# Mutating a minibinder against a ParE-like toxin

The target is a ParE-like toxin domain-containing protein from a bacterial type II toxin-antitoxin system.

Target sequence: MPYKQLAYSKYNSTKKKLPGALRVELGHQEDVVAENPMQGEAKKGDLQGIWVRKFRFLQEEYLLAYEIDKQQKAVIFLAIGGHENFYRELKRYLKS

Starting binder: MKRRYITVYSESDAEDYVERYRRKNPGSGAYYYRVQNEDGSASPYQYRVQFRISEDGKLYEVDR

Predicted structure:
Amino acid sequence: MPYKQLAYSKYNSTKKKLPGALRVELGHQEDVVAENPMQGEAKKGDLQGIWVRKFRFLQEEYLLAYEIDKQQKAVIFLAIGGHENFYRELKRYLKS
Amino acid sequence: MKRRYITVYSESDAEDYVERYRRKNPGSGAYYYRVQNEDGSASPYQYRVQFRISEDGKLYEVDR
Repeated sequence: MPYKQLAYSKYNSTKKKLPGALRVELGHQEDVVAENPMQGEAKKGDLQGIWVRKFRFLQEEYLLAYEIDKQQKAVIFLAIGGHENFYRELKRYLKS
Repeated sequence: MKRRYITVYSESDAEDYVERYRRKNPGSGAYYYRVQNEDGSASPYQYRVQFRISEDGKLYEVDR
């Protein structure tokens, strides 16, 4: 059974502002994560506990950051964005 | 949002902490995971109990 899909309020707000075509594709990618969260890249160092899935859409690479709650069988989406400055902005968000 | 964690040294301690935290903070997304070493292997003893501090402290279903 796939993992339950949860999100922080800011993730949902960011998602609503994305272009419609990208938002549709993101929905598919969220489902892929929920089916097998462990196939993403587990980050290390000050991002330990965070996972990232990379995908391409219209010649651009996007990063989808999430956490995995194995006990509740849920993925918790944190951030979505293009490759440029993604990790810098994620780290800033997690400290704010 | 601030992410904070503590380190505990048994899975039962991690489970207890998360349960107590969730009881005191309904709707929060506290959880734990086994710490991984630099080489990707699992630490034999260490768990992190992860807390999430958002503006309202709550998780939501992902918007469709």

All structures and binding effects described here are computed predictions, not measurements.

## 1. Arg64Lys

The starting binder is our first running best, and its terminal Arg64 forms a salt bridge with target Asp31. With lysine there, predicted affinity is essentially unchanged. Lys64 keeps the bridge and reaches target Gln5, Gly27 and Glu30, but nearby target Lys15 shares its charge, which may offset the gains.

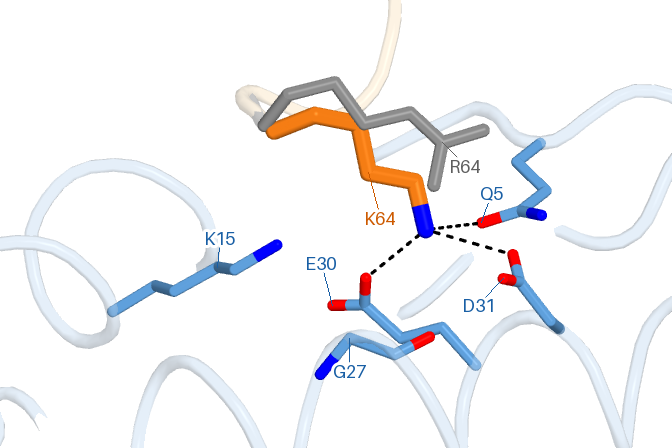
Arg64Lys, with the old side chain gray, the new one orange, and target residues including Lys15, Glu30 and Asp31 blue. Dashes in these pictures mark polar contacts in a single prediction; some don't hold up in repeat predictions, and the text doesn't count them.

## 2. Gln36Leu

Binder loop residue Gln36 hydrogen-bonds through its backbone to target Gln48. Leucine is expected neither to help nor to hurt. The bond survives, presumably because it needs no particular side chain.

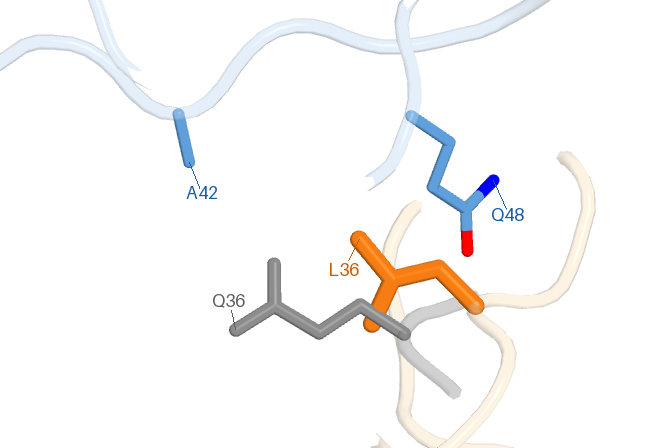
Gln36Leu with target Ala42 and Gln48.

## 3. Arg3Asn

In the binder's first strand, Arg3 lies against target Ile50 and Leu94, bonds to the Leu94 backbone and pairs with Glu67. Predicted affinity holds steady with asparagine. Asn3 only grazes target Leu94, but binder Arg52 now meets target Ile50, perhaps compensating.

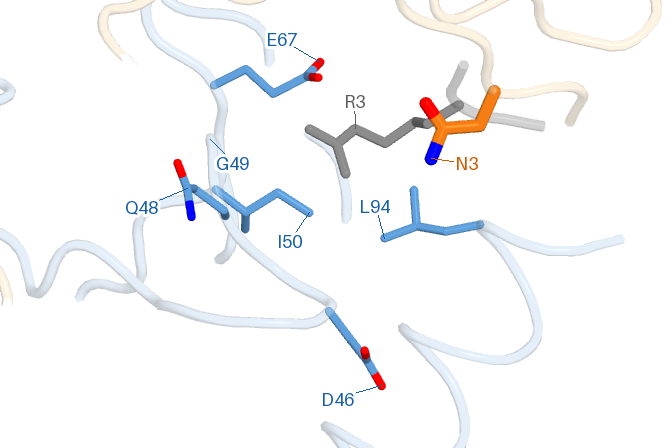
Arg3Asn with target Ile50, Glu67 and Leu94.

## 4. Lys2Ile + Tyr31Phe + Val62Ile

Binder Lys2 touches target Ser96, and second-strand Tyr31 covers target Glu67 to Asp69, hydrogen-bonding to Glu67. In the binder's tail, Val62 nestles among target Gln5, Ala7, Tyr11 and Phe77. Together the mutations leave predicted affinity about level.

Ile2 makes little contact, Phe31 lacks the hydrogen bond, and Ile62 trades target Ala7 and Tyr11 for Leu6 and Glu30. Binder Gln50 now bonds to target Glu67, so gains and losses may cancel.

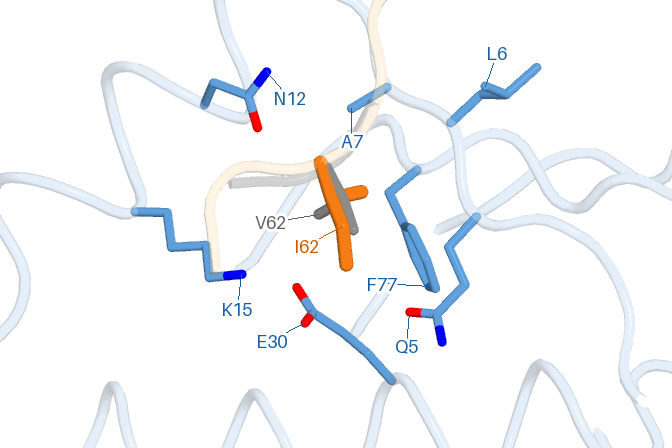
Val62Ile with target Gln5, Leu6, Ala7, Glu30 and Phe77.

## 5. Leu59Phe

Binder loop residue Leu59 rests against target Tyr8 and Ile76. Predicted affinity falls with phenylalanine. The mutant cannot be placed reliably on the target, so its contacts are unknown, but a rigid ring may be too bulky here.

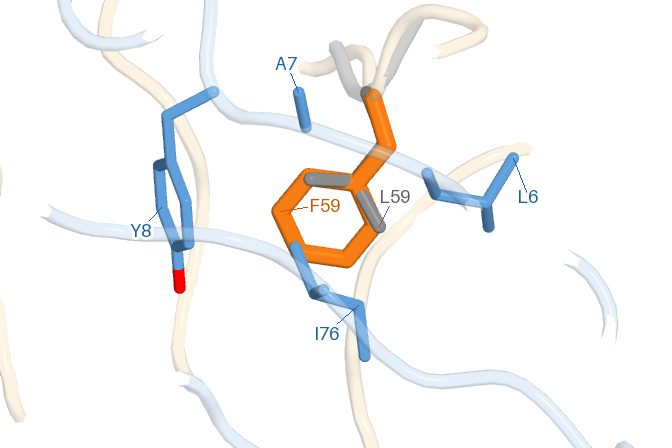
Leu59Phe with target Leu6, Ala7, Tyr8 and Ile76.

## 6. Lys2His

Lys2, near the binder's N-terminus, leans on target Ser96. Histidine makes no appreciable difference to predicted affinity. It adds a hydrogen bond to that serine's backbone, while binder Asp63 loses its salt bridge to target Lys16. A bond between chain ends, which are often mobile, may be worth little.

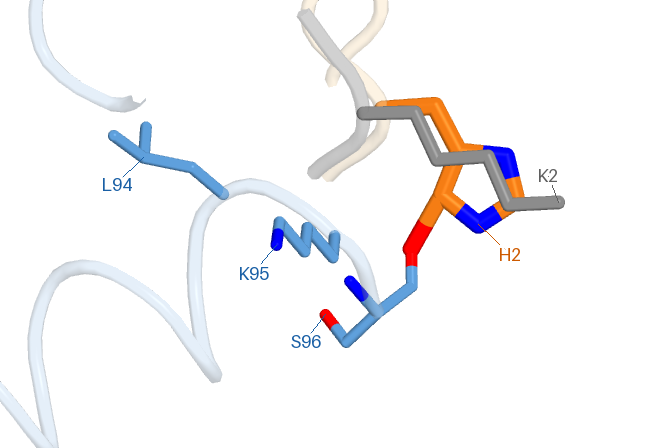
Lys2His with target Leu94, Lys95 and Ser96.

## 7. Arg3Tyr

Tyrosine replaces binder Arg3, the neighbor of target Ile50, Glu67 and Leu94. Predicted affinity stays about the same. Tyr3 hydrogen-bonds to target Glu67 and still touches Leu94. As with asparagine, the result suggests that arginine's salt bridge is dispensable.

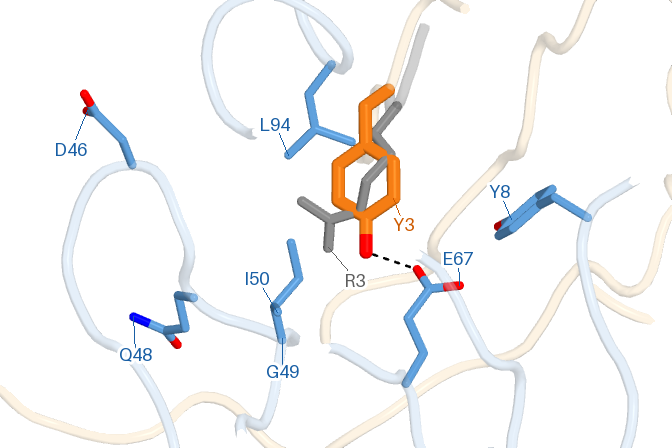
Arg3Tyr with target Tyr8, Ile50, Glu67 and Leu94.

## 8. Lys2Tyr

This mutant puts an aromatic ring where binder Lys2 meets target Ser96. No real change in affinity is predicted. Tyr2 merely brushes target Leu94 and Ser96, suggesting that this side chain contributes little.

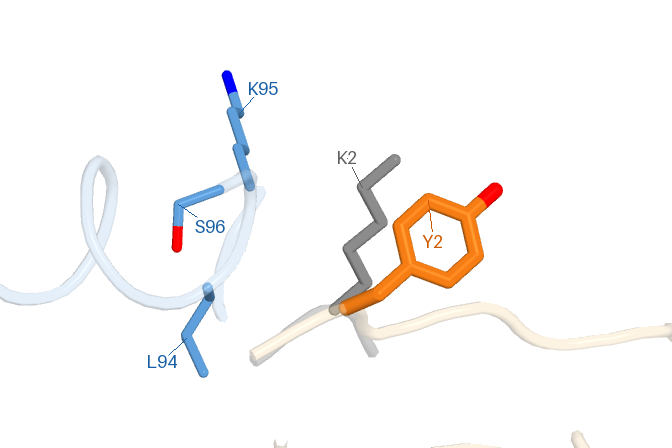
Lys2Tyr with target Leu94, Lys95 and Ser96.

## 9. Glu19Arg + Arg20Lys + Tyr31Phe

The binder's helical Glu19 and Arg20 have no lasting target contacts, whereas its Tyr31 hydrogen-bonds to target Glu67. The combination is predicted to be neutral. Both helix positions stay out of the interface, and Phe31 still covers target Glu67 to Asp69, so the tyrosine hydroxyl seems unnecessary.

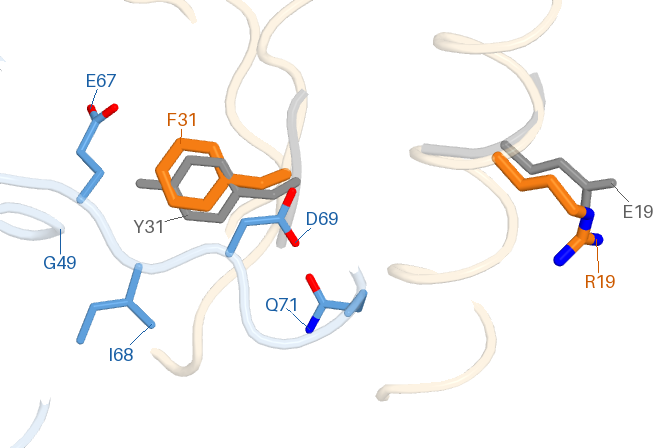
Tyr31Phe and Glu19Arg with target Glu67, Ile68, Asp69 and Gln71.

## 10. Arg22Val + Arg52Lys + Leu59Phe

Arg22 in the binder's helix forms a salt bridge with target Asp69, third-strand Arg52 engages target Tyr8 and Glu67, and binder Leu59 contacts target Tyr8 and Ile76. These mutations are expected to hurt. No dependable binding arrangement emerges. Leu59Phe was unfavorable alone and could explain this, leaving the other effects unresolved.

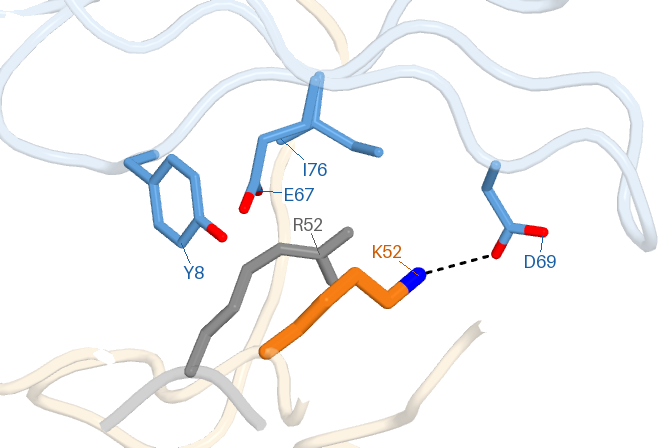
Arg52Lys with target Tyr8, Glu67, Asp69 and Ile76.

## 11. Gln36Glu + Arg52Tyr + Leu59Val

Binder Gln36 bonds to target Gln48, binder Arg52 to target Tyr8 and Glu67, and binder Leu59 sits against target Tyr8 and Ile76. Predicted affinity rises, and all three mutations enter the running best.

Glu36 keeps the backbone bond, Tyr52 hydrogen-bonds to target Asp69 and touches Ile76, and Val59 stays on target Tyr8. Binder Ile53 gains packing and a backbone hydrogen bond with that same tyrosine. A better fit around it is plausible, though no single mutation can take the credit.

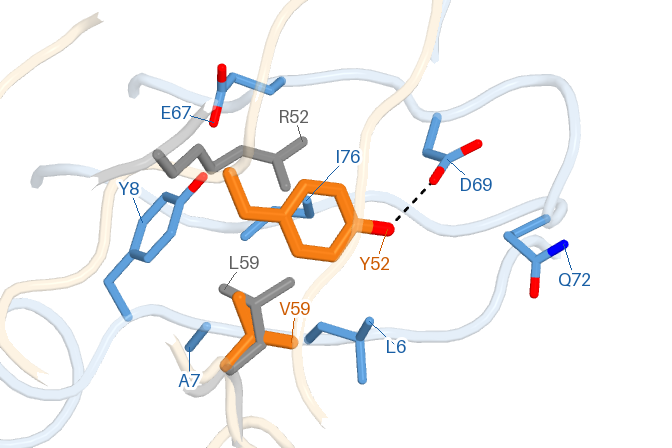
Arg52Tyr and Leu59Val with target Tyr8, Glu67, Asp69 and Ile76.

## 12. Glu36Arg + Tyr52Phe + Glu61Arg

Binder Glu36 and Glu61 bond through their backbones to target Gln48 and Asn12, respectively, while binder Tyr52 bonds to target Asp69. Against the new running best, predicted affinity decreases.

Both arginines keep the backbone bonds. Phe52 settles among target Tyr8, Glu67, Leu78 and Leu94, and binder Ile53 loses hold of target Tyr8. Either the missing hydroxyl or the charge reversals could be responsible.

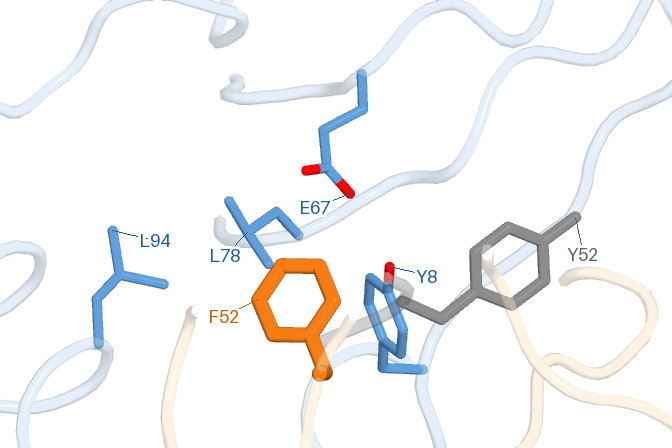
Tyr52Phe with target Tyr8, Glu67, Leu78 and Leu94, the old binder overlaid on the new pose.

## 13. Arg3Ser + Glu38Gly + Ile53Met

Binder Arg3 now bonds to the target backbone at Asp46 and Gln48. In the binder's loops, Glu38 has no regular target partner and Ile53 contacts target Tyr8 and Leu78. Predicted affinity falls sharply.

The modelled complex is too uncertain to read. Position 3 tolerated earlier changes, which casts suspicion on Met53 or a flexible Gly38, although Arg3 may matter more in this background.

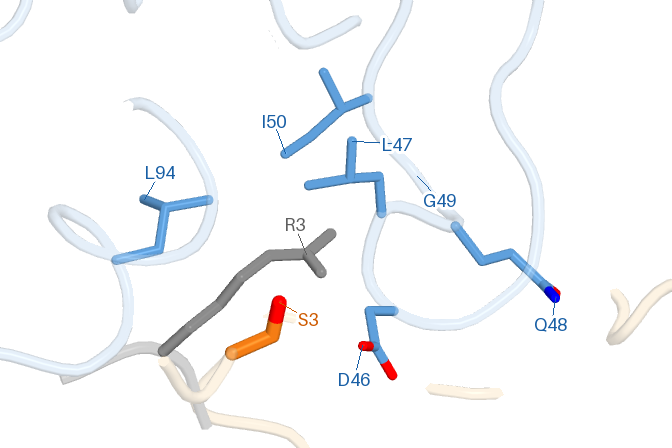
Arg3Ser with target Asp46, Gln48, Ile50 and Leu94, the mutant overlaid on the earlier pose.

## 14. Ser54Ile

The binder's small loop residue Ser54 lies against target Tyr8. Isoleucine is expected to hurt considerably. Ile54 makes no stable contact, the binder shifts, and hydrogen bonds to target Asp46, Gln48 and Gln71 disappear. The branched side chain probably does not fit where serine did.

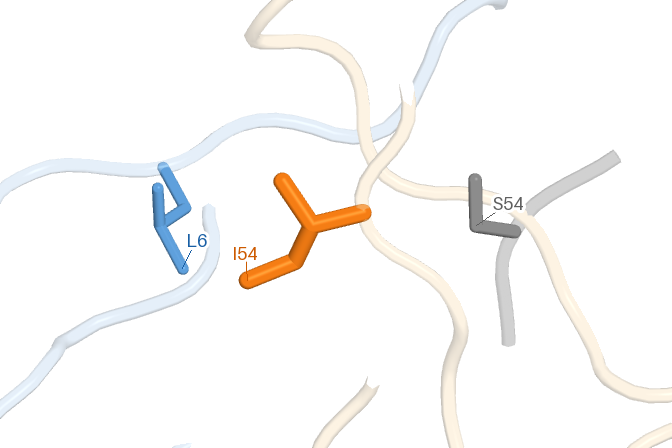
Ser54Ile with target Leu6, the old binder overlaid on the new pose.

## 15. Tyr31Leu

Binder Tyr31 lies across target Glu67 and Asp69, hydrogen-bonding to the former. With leucine, predicted affinity increases greatly, and this mutant becomes the running best.

Leu31 touches the same residues without the bond. Binder Tyr52 releases target Asp69 and bonds to Glu67, while binder Met1, Lys2 and Glu15 gain contact with target Tyr8, Ser96 and Gln71, respectively. The mutants containing Phe31 were neutral, so removing the ring, beyond just the hydroxyl, may let the surfaces settle together.

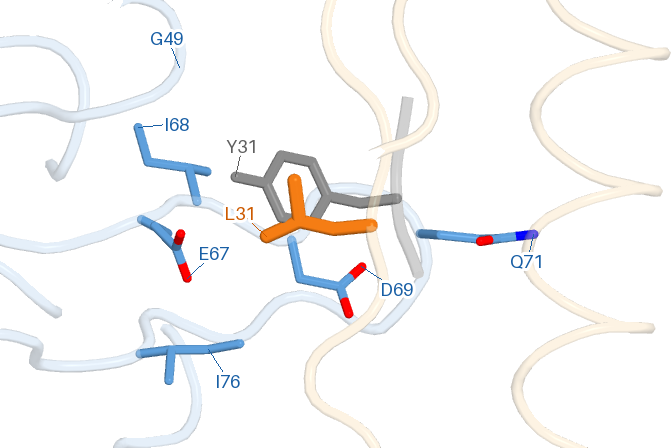
Tyr31Leu with target Glu67, Ile68, Asp69 and Gln71.

## 16. Val62Ala

Binder Val62 pairs its backbone with target Gln5 and contacts Ala7, Tyr11 and Phe77. Trimming it to alanine brings a large decrease in predicted affinity. The backbone bond remains, but contact with target Ala7 and Tyr11 is lost. Since isoleucine was tolerated in a combined mutant, this site probably needs hydrophobic bulk.

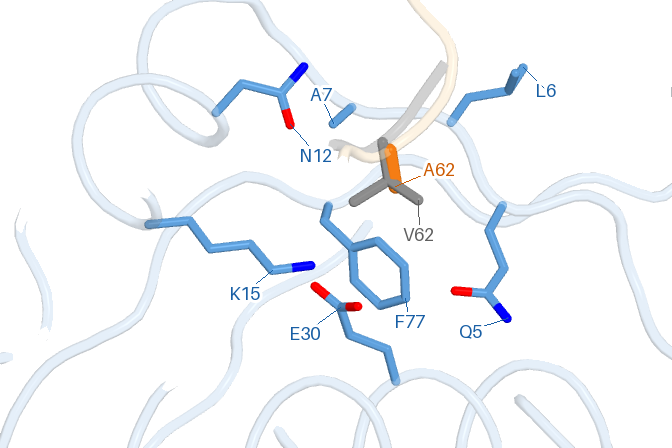
Val62Ala with target Gln5, Leu6, Ala7 and Phe77.

## 17. Ala42Ile + Glu61Pro + Val62Ala

In the binder's loops, Ala42 has no persistent target contact, Glu61 bonds through its backbone to target Asn12, and Val62 occupies the site by target Phe77. Predicted affinity falls steeply. The binder's position is unresolved. Val62Ala could suffice to explain the loss, though proline may also distort the tail.

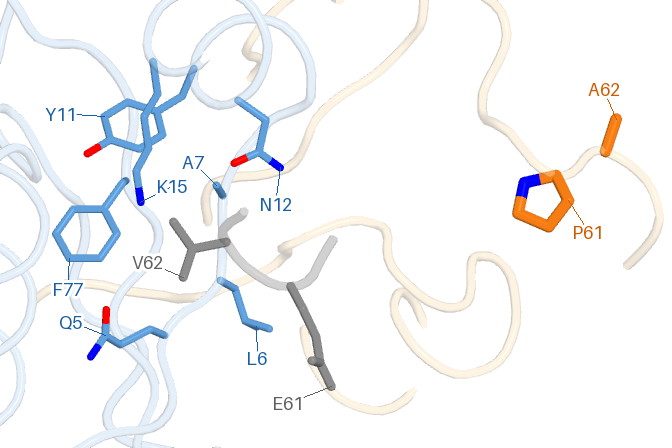
Val62Ala and Glu61Pro with target Ala7, Tyr11, Asn12 and Phe77, the mutant overlaid on the earlier pose.

## 18. Asp13Glu

Asp13 in the binder's helix makes no sustained contact with the target. Glutamate leaves predicted affinity about where it was. It too stays out of the interface, which likely explains why the extra length is harmless.

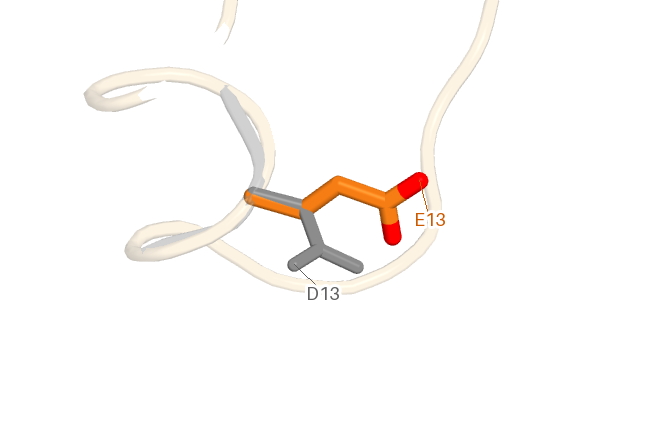
Asp13Glu, with no target residue near enough to show.

## What this target wants from a binder

The best design overall is mutant 15, carrying Tyr31Leu + Gln36Glu + Arg52Tyr + Leu59Val. Its predicted affinity is far above that of the start, and its interface is modelled with confidence.

Final binder: MKRRYITVYSESDAEDYVERYRRKNPGSGALYYRVENEDGSASPYQYRVQFYISEDGKVYEVDR

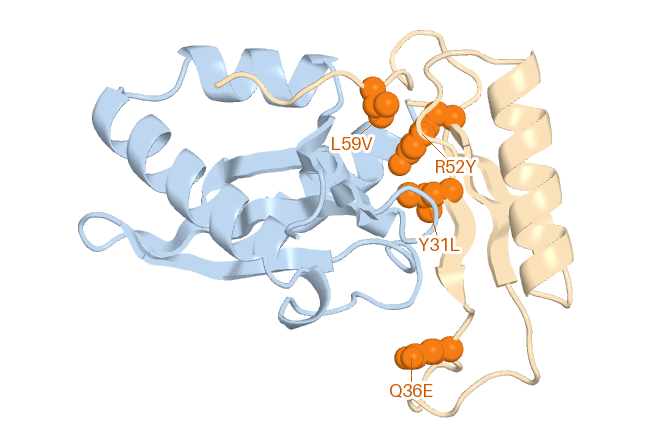
The final complex, with the target pale blue, the binder pale orange and the mutated side chains as orange spheres.

The predictions favor a binder tail whose backbone pairs with target Gln5 and Ala7, with valine or perhaps isoleucine at binder position 62 against target Phe77. Around target Tyr8, they favor an aliphatic residue at binder position 59 and tyrosine at 52, although Val59 and Tyr52 were never introduced separately. Against target Glu67 and Asp69, leucine is preferred to an aromatic ring at binder position 31.

Binder positions 2, 13, 36 and 64 appear tolerant, as does 3 in the starting background. The predictions argue against alanine at 62, phenylalanine at 59 and isoleucine in place of the small Ser54, and more tentatively against replacing Ile53 or removing the hydroxyl of Tyr52.